Redesigning a nanobody against Gp44

Our starting design was a nanobody of 113 residues, modelled against the tail and a nearby helix of the target protein Gp44. Binding here, like every structure described, came from computational prediction, and none of it was measured in an assay.

Target sequence: MDHRLSSRIDAPYSDSEKAEDMRMMRIVLADYTRNGIATMTESEKVTYLSASLLSAYQLIRSVAGDEWVRSWLEAALYDVKNNPCAVEIRKPS

Starting nanobody: DVQLQASGGGSVQAGGSLRLSCVASQNIEDAISVGWYRQVPGSQRERVALIQLDDINYAGSVEGRFTISRDNAKNSIYLQMNNLKPEDSAVYYCRAYLPSSYWGQGTQVTVSS

This is the structural model for those sequences.
């Protein structure tokens, strides 16, 4: 089973699809920074990110359907079990 | 898919230096993050150094001694390891995250006292 975390769960995963996933994630990460995540307390970061996750989760269910989301969640569970976290919040200077 | 080839490991005495290299099979300039992780037997892989967008982050235990860098023209990521200590001994893995993870095969670093 392919456990790829991407906007495209079914194989194959083309170079153009990878590039679009990278482009979109860069935009979203920049938005978190612009909204001041780096200066939040640890409790505020968790609350903010939880709300962000819940919002995206409901919206993607509406756009892509529950079967797509179920498959994505299976890949996410696999990833958390097998890989360390891949990104960090930049520390304020 | 993206394939990563790690190299540069070896055996050195404490206080020595090594330079690790990781070559990707395709351009990874726009990867969300690229970095180096290390693993000792019986433990999880731990972050050593990470380039995320334009930011660089190090594990506290290596800050000031290790330097991560990249050469996008060569699809390569490097880890310069100076003032090595026995506790730095591990298998070092490079990773590219697009938001899928692609891992190198690992390269052993052994530091003797």
């Amino acid at each position: 089973m392919d456990h790829r975390l991407s906007s495209r769960i079914d194989a194959p995963y083309s170079d153009s699809e990878k590039a679009e996933d990278m482009r979109m994630m860069r935009i979203v990460l920049a938005d978190y920074t612009r909204n001041g995540i780096a200066t939040m307390t640890e409790s505020e970061k968790v609350t903010y990110l939880s709300a962000s996750l819940l919002s995206a989760y409901q919206l993607i269910r509406s756009v892509a359907g529950d079967e797509w989301v179920r498959s994505w969640l299976e890949a996410a569970l696999y990833d958390v079990k097998n890989n360390p976290c891949a990104v960090e919040i930049r520390k304020p200077s | 898919d993206v394939q990563l080839q790690a190299s540069g490991g070896g055996s050195v005495q404490a206080g020595g230096s090594l330079r690790l290299s990781c070559v990707a099979s395709q351009n990874i300039e726009d990867a969300i993050s690229v970095g180096w992780y290390r693993q000792v037997p019986g433990s999880q892989r731990e972050r050593v150094a990470l380039i995320q967008l334009d930011d660089i982050n190090y594990a506290g235990s290596v800050e000031g001694r290790f330097t991560i860098s990249r050469d996008n023209a060569k699809n390569s990521i490097y880890l310069q390891m100076n003032n090595l200590k026995p506790e730095d001994s591990a298998v070092y893995y490079c990773r590219a995250y697009l938001p899928s993870s692609y891992w190198g095969q690992g390269t052993q670093v052994t530091v003797s006292s």

Residues are numbered sequentially along each chain, without an antibody numbering scheme. The binder's S33, Y37, Q52 and R95 hydrogen-bonded to the backbone of the target's tail, between P84 and E88, while the binder's R47 and D55 formed salt bridges with target E88 and R90. On the helix, the binder's I32, Y97, L98 and P99 gathered around target M22 and M25.

Each trial altered the current lead, meaning the best design so far, and was compared with it. Every change below names a binder residue.

Trial 1. We began with D55L in CDR2, where the aspartate had a salt bridge with target R90. The predicted verdict was essentially unchanged binding, so the starting design remained the lead. Leucine still lay against R90, and its nonpolar contact may have offset the lost charge pair.

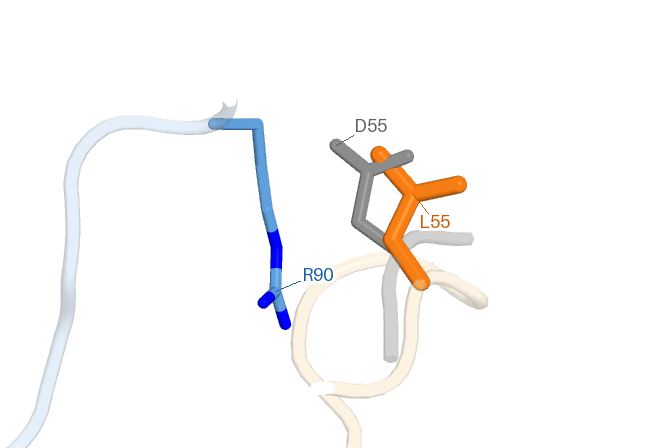
D55L beside target R90, with the old side chain gray, the new one orange and target residues blue. Throughout, dashed lines are the polar contacts of just the one model drawn; the description keeps to bonds found in a majority of the models.

Trial 2. Next came D30G in CDR1, where the aspartate only grazed target M22 and R26. The variant's predicted affinity roughly matched the current lead's, and it was set aside. Glycine grazed the same residues, suggesting that the side chain had contributed little.

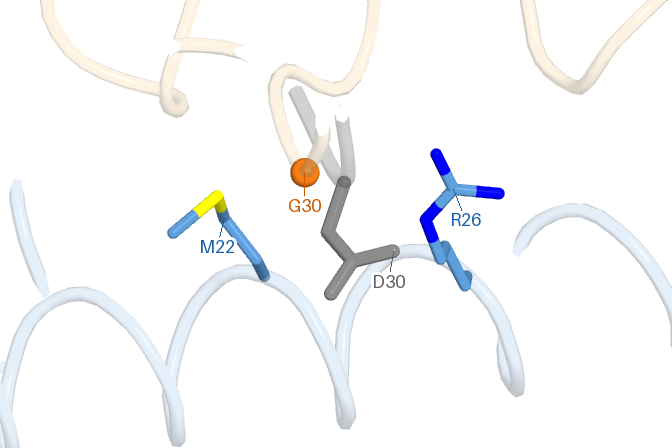
D30G with target M22 and R26.

Trial 3. D55W put tryptophan in place of the aspartate paired with target R90. This was expected to improve binding, and it became the current lead. The ring lay across target E88, I89 and R90, while the binder's neighboring D54 took up a salt bridge with R90. Leucine had reached only R90, so the broader surface of tryptophan probably made the difference.

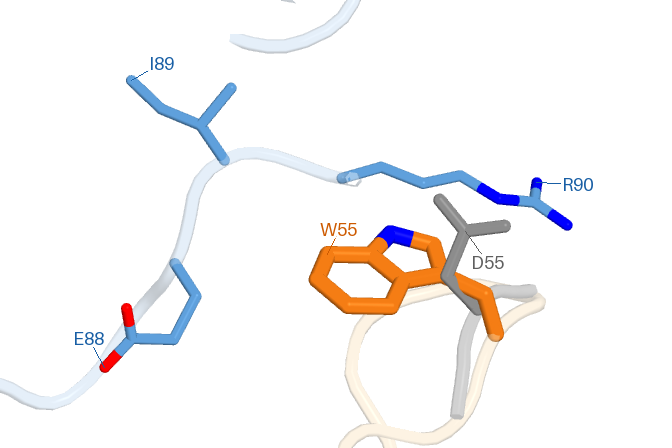
D55W with target E88, I89 and R90.

Trial 4. Q26Y, L53Q and S100R came together, one in each CDR. The binder's Q26 had brushed target D15 and K18, L53 had rested on target R26 and L29, and S100 had skimmed target R4, L5 and Y13. The predicted verdict was improved binding, and all three were carried forward. Y26 met D15 and K18, hydrogen-bonding to the D15 backbone, and Q53 kept only R26. R100 reached target D2 and Y13 and made a backbone hydrogen bond with H3, despite the like charge of R4 nearby. This trial alone could not divide the credit.

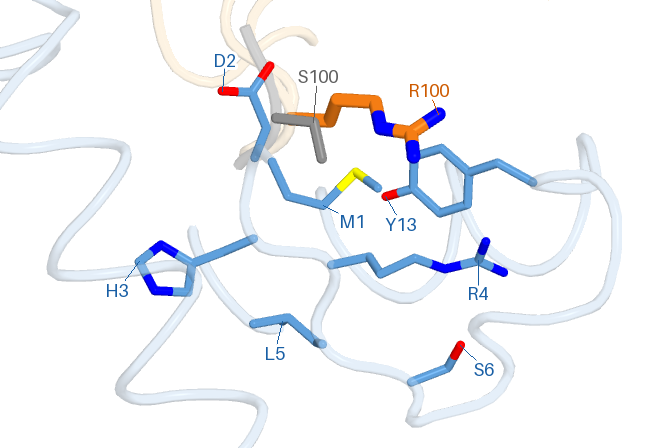
S100R with target M1 through S6 and Y13.

Trial 5. S33D replaced the CDR1 serine that hydrogen-bonded to the backbone of target A86. Predicted affinity fell far below the current lead's, and the change was dropped. The variant could not be placed reliably on the target. Aspartate is larger, charged and unable to donate serine's hydrogen bond, any of which might have disrupted this close approach to the tail.

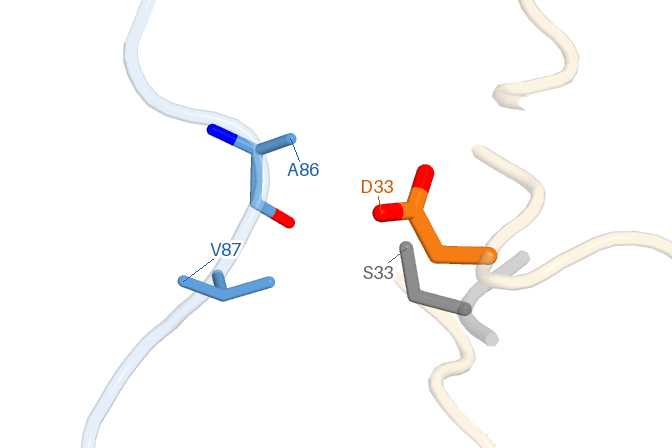
S33D with target A86 and V87.

Trial 6. W55F was paired with R95K. The tryptophan had covered target E88 through R90, and the CDR3 arginine had touched A86 and hydrogen-bonded to the backbone of P84 and C85. The pair was expected to weaken binding and was not kept. F55 no longer reached I89, K95 lost those hydrogen bonds, and the binder's Y37 lost its own to C85. Either change could have been responsible.

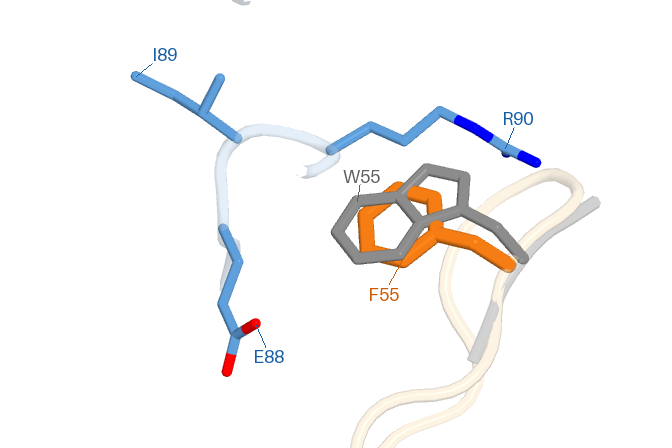
W55F with target E88, I89 and R90.

Trial 7. S33I and Q52Y altered residues that hydrogen-bonded to the backbone of target A86 and E88, respectively, with Q52 also touching V87. The predicted verdict was greatly reduced binding, and the current lead stayed. No dependable pose emerged. Both changes added bulk where polar side chains had met the tail, so crowding or lost hydrogen bonds were plausible causes.

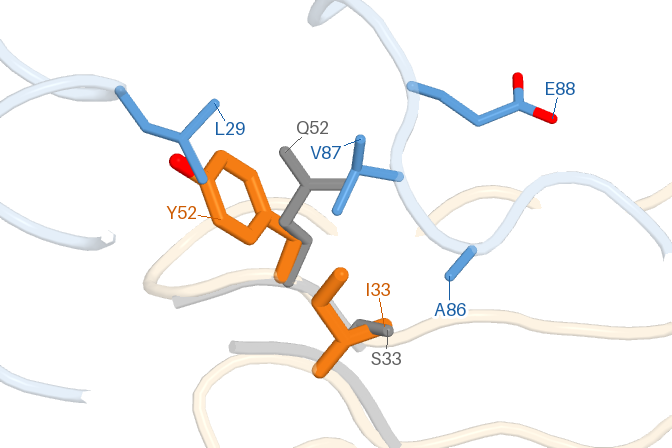
Q52Y and S33I, laid onto the earlier design's pose, with target L29, A86, V87 and E88.

Trial 8. D54M replaced the CDR2 aspartate paired with target R90, and S101G replaced a CDR3 serine that grazed target D2. The variant's predicted affinity was about level with the current lead's, and neither change was kept. M54 found no lasting partner, while the G101 backbone hydrogen-bonded to target H3. The D54 salt bridge seemed dispensable, unless the new contacts around CDR3 had made up for it.

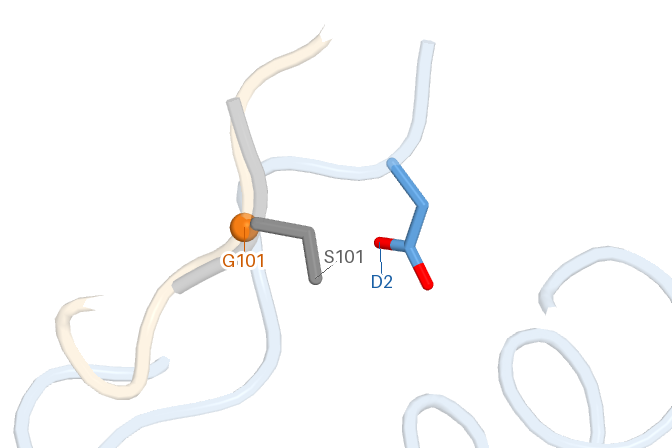
S101G with target D2.

Trial 9. Y26Q restored the original CDR1 glutamine in place of a tyrosine that lay against target D15 and K18 and hydrogen-bonded to the D15 backbone. It was expected to leave binding about as it was, so the current lead kept Y26. Glutamine only brushed D15. The tyrosine's contacts apparently added little, pointing to L53Q, S100R or both as the source of the gain in trial 4.

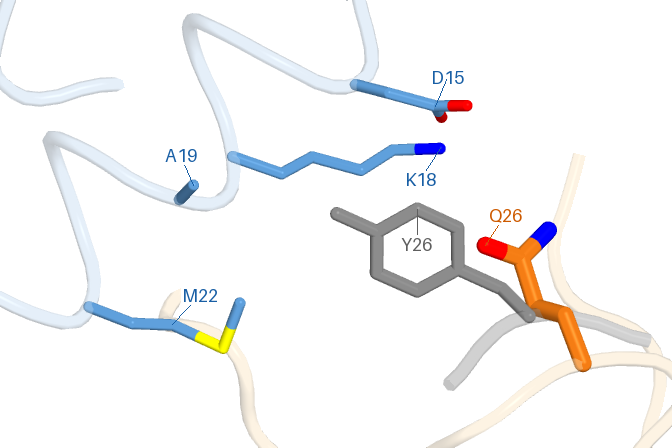
Y26Q with target D15, K18, A19 and M22.

Trial 10. D30S and I32S both lay in CDR1. D30 had by now settled against target R26, hydrogen-bonding through its own backbone, and I32 touched target M22 and M25. The predicted verdict was little change in binding, and the current lead stood. S30 touched M22, S32 kept M25, and the binder's P99 also reached M25. The methionines thus stayed in contact, which may explain the tolerance.

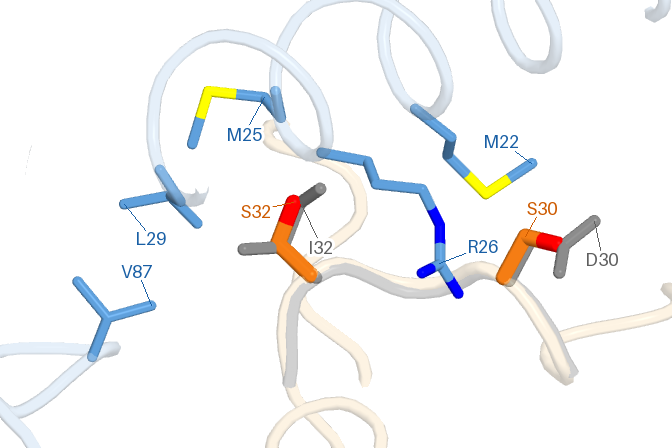
I32S and D30S with target M22, M25, R26, L29 and V87.

Trial 11. A31V enlarged a CDR1 alanine that skimmed target M22, and Q52W replaced the glutamine that touched target V87 and hydrogen-bonded to the E88 backbone. Predicted affinity dropped far below the current lead's, and both were discarded. V31 rested on M22 and W52 on target L29, V87 and E88, but the hydrogen bond was gone and the binder's W55 lost E88. As in trial 7, an aromatic residue at 52 accompanied a large loss, although neither trial tested it alone.

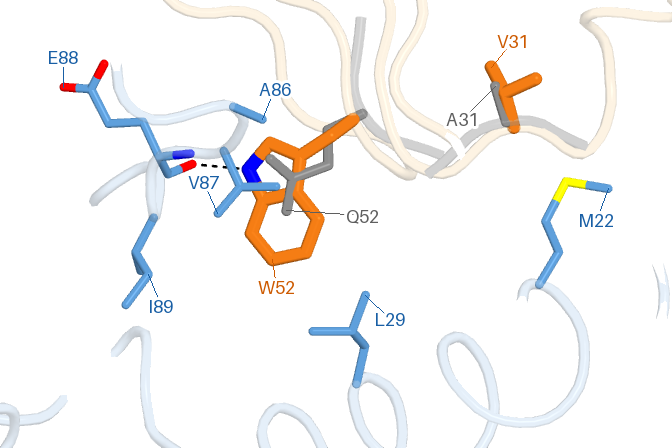
Q52W and A31V with target M22, L29 and A86 through I89.

Trial 12. Here the changes were Q53V, Y97Q and R100Q. Q53 had touched target R26, Y97 had covered A86 and V87, and R100 had engaged D2, H3 and Y13. The combination was expected to weaken binding severely and went no further. V53 only grazed R26, and Q97 lost V87. Q100 touched target I9 and Y13 and hydrogen-bonded to the backbone of R8 and A11. Those gains apparently could not offset the losses, though no single change could be blamed.

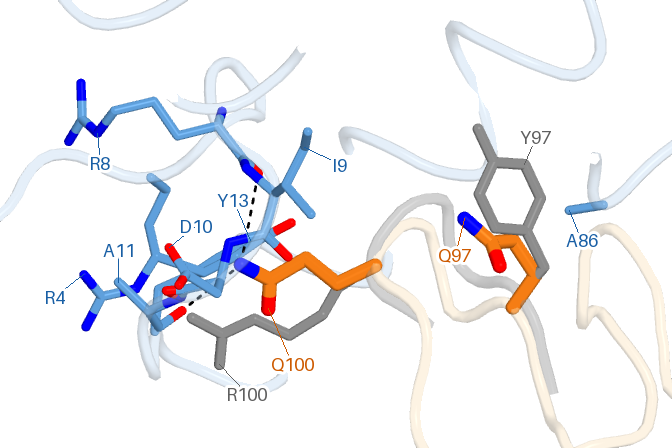
R100Q and Y97Q with target R4, R8 through A11, Y13 and A86.

Trial 13. Y26Q returned, this time with L98M in CDR3. The tyrosine had contacted target D15 and K18, and the leucine K18 and M22. The predicted verdict was improved binding, making this the current lead. Q26 only brushed its partners, while M98 kept M22 and hydrogen-bonded through its backbone to target Y13. The binder's N57 also gained a hydrogen bond to the target I89 backbone. Since Y26Q alone had been neutral, L98M was the likely contributor, perhaps because its flexible, unbranched side chain let the loop settle better.

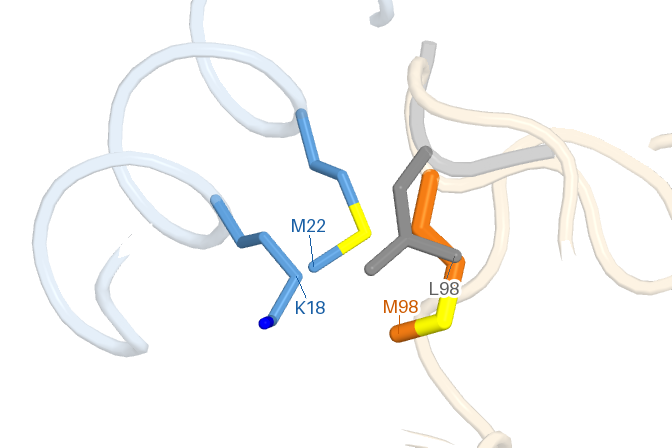
L98M with target K18 and M22.

Trial 14. R95Y and R100Q replaced both CDR3 arginines. R95 had hydrogen-bonded to the backbone of target P84 and C85, while R100 now lay against target Y13 and hydrogen-bonded to the A11 backbone. The variant's predicted affinity was far lower, and the current lead stayed. Y95 touched only target A86, and Q100 met R4 and Y13 with a hydrogen bond to the L5 backbone. Losing the bonds to the tail probably hurt, but both changes may have contributed.

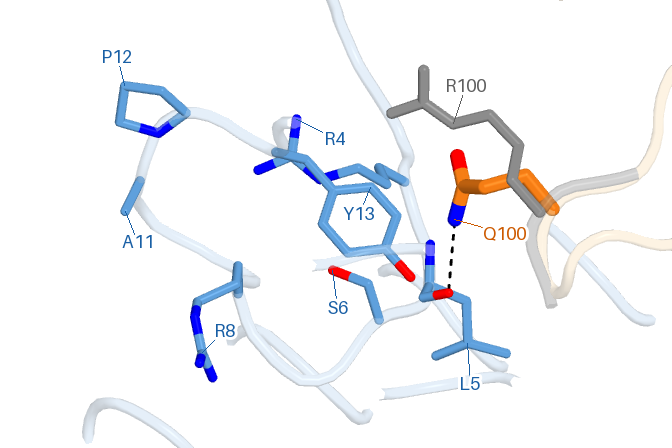
R100Q with target R4, L5, S6, R8, A11, P12 and Y13.

Trial 15. N57G, Y97R and R100Y came next. N57 in CDR2 had hydrogen-bonded to target E88 and the backbone of I89 and K91, Y97 had spanned M25, A86 and V87, and R100 had held A11 and Y13. The set was expected to weaken binding greatly and was dropped. The modelled pose was too uncertain to assign contacts. Removing the N57 side chain and putting a charge into the nonpolar patch at 97 were both plausible causes, and R100Y could have added to them.

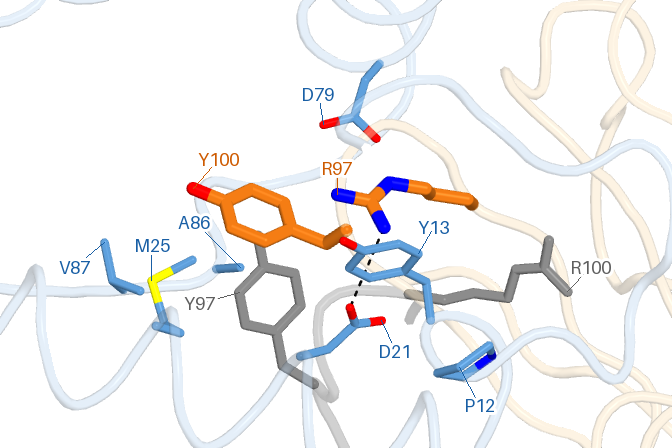
R100Y and Y97R with target P12, Y13, D21, M25, D79, A86 and V87.

Trial 16. R95K was tried alone, replacing the arginine that touched target A86 and hydrogen-bonded to the backbone of P84 and C85. The predicted verdict was reduced binding, so arginine stayed. Lysine merely brushed P84 and A86. With the charge preserved, the loss suggested a need for arginine's reach and branched hydrogen-bond donors. It could also account for trial 6, leaving the effect of W55F unresolved.

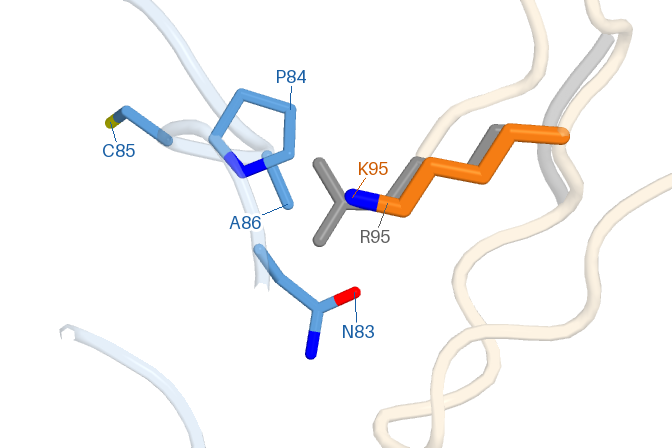
R95K with target N83, P84, C85 and A86.

Trial 17. R100I and Y102K altered CDR3, where R100 had held target A11 and Y13 and Y102 had rested on target K18. Predicted affinity decreased relative to the current lead, and neither was kept. I100 touched target R4 and Y13 but could not hydrogen-bond through its side chain, and the binder's M98 lost its bond to Y13. K102 found no stable contact, possibly because K18 repelled it. The two effects could not be separated.

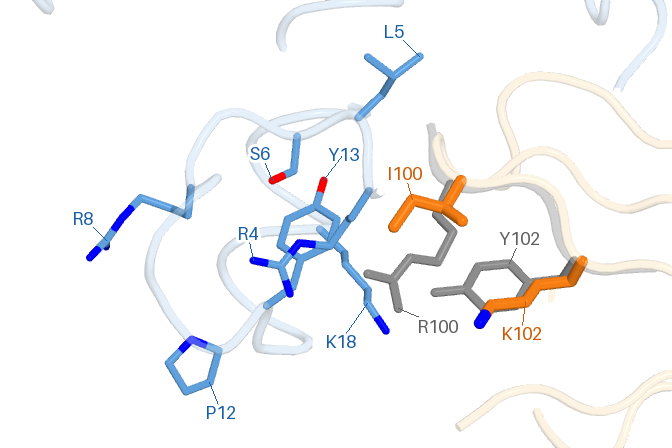
R100I and Y102K with target R4, L5, S6, R8, P12, Y13 and K18.

Trial 18. R100S alone restored the original serine in place of the arginine that engaged target A11 and Y13. It was expected to weaken binding and was not adopted. Serine held no lasting contact, and the binder's N57 lost its hydrogen bonds to the backbone of target I89 and K91. Arginine's length and hydrogen bonding therefore seemed useful, supporting a role for S100R in trial 4.

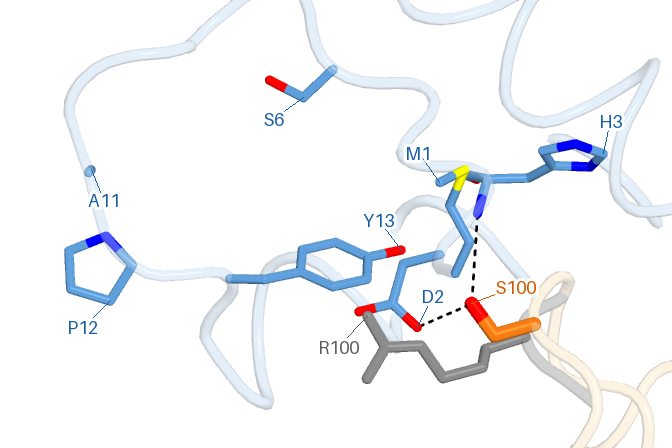
R100S with target M1, D2, H3, S6, A11, P12 and Y13.

Trial 19. W55D and R100S restored two starting residues, removing the ring over target E88 through R90 and the arginine at A11 and Y13. The predicted verdict was reduced binding, and the current lead held. D55 regained its salt bridge with R90, while S100 only skimmed target R4, L5 and Y13. Because R100S alone had also weakened predicted binding, the share due to W55D was unclear.

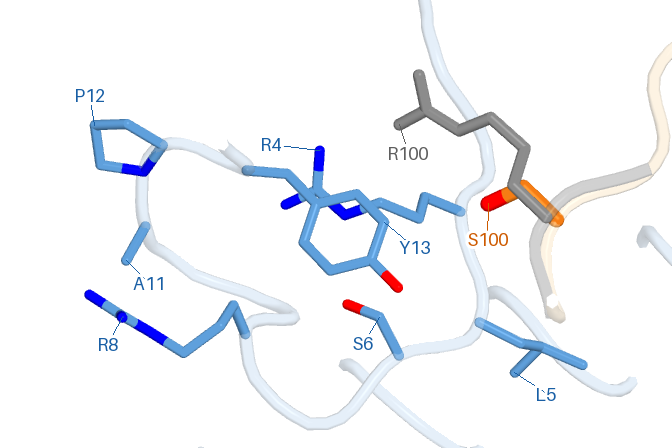
R100S with target R4, L5, S6, R8, A11, P12 and Y13.

The best design overall came from trial 13 and differed from the start by L53Q, D55W, L98M and S100R. Its predicted binding was far better than the starting design's, and its interface was modelled with confidence.

Final nanobody: DVQLQASGGGSVQAGGSLRLSCVASQNIEDAISVGWYRQVPGSQRERVALIQQDWINYAGSVEGRFTISRDNAKNSIYLQMNNLKPEDSAVYYCRAYMPRSYWGQGTQVTVSS

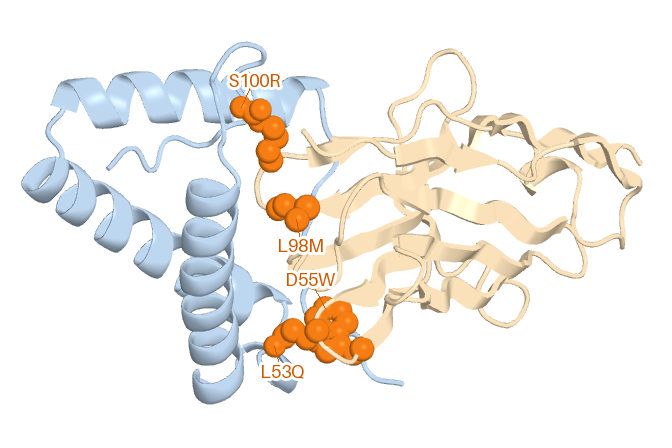
The whole final complex, with the target pale blue, the binder pale orange and side chains that differ from the start as orange spheres.

So what did this target want? The predictions favored, above all, polar side chains that hydrogen-bonded to the backbone of its tail, from P84 to K91. The clearest cases were the binder's small S33 and its R95, for which even lysine fell short. The binder's Y37, Q52 and N57 made similar bonds, though none was changed alone. Over target E88 through R90, the broad ring of W55 was preferred to aspartate or leucine.

In CDR3, the predictions favored the long, hydrogen-bonding R100 at target A11 and Y13, probably the flexible M98 against target M22, and, more tentatively, the aromatic Y97 across target M25, A86 and V87. Binder positions 26, 30, 32, 54 and 101 tolerated the changes tried, and the value of Q53 was never isolated. The predictions argued against aspartate at 33 and against giving up either CDR3 arginine, and combined changes also cast doubt on bulk at 33, aromatic rings at 52 and polar replacements at 97.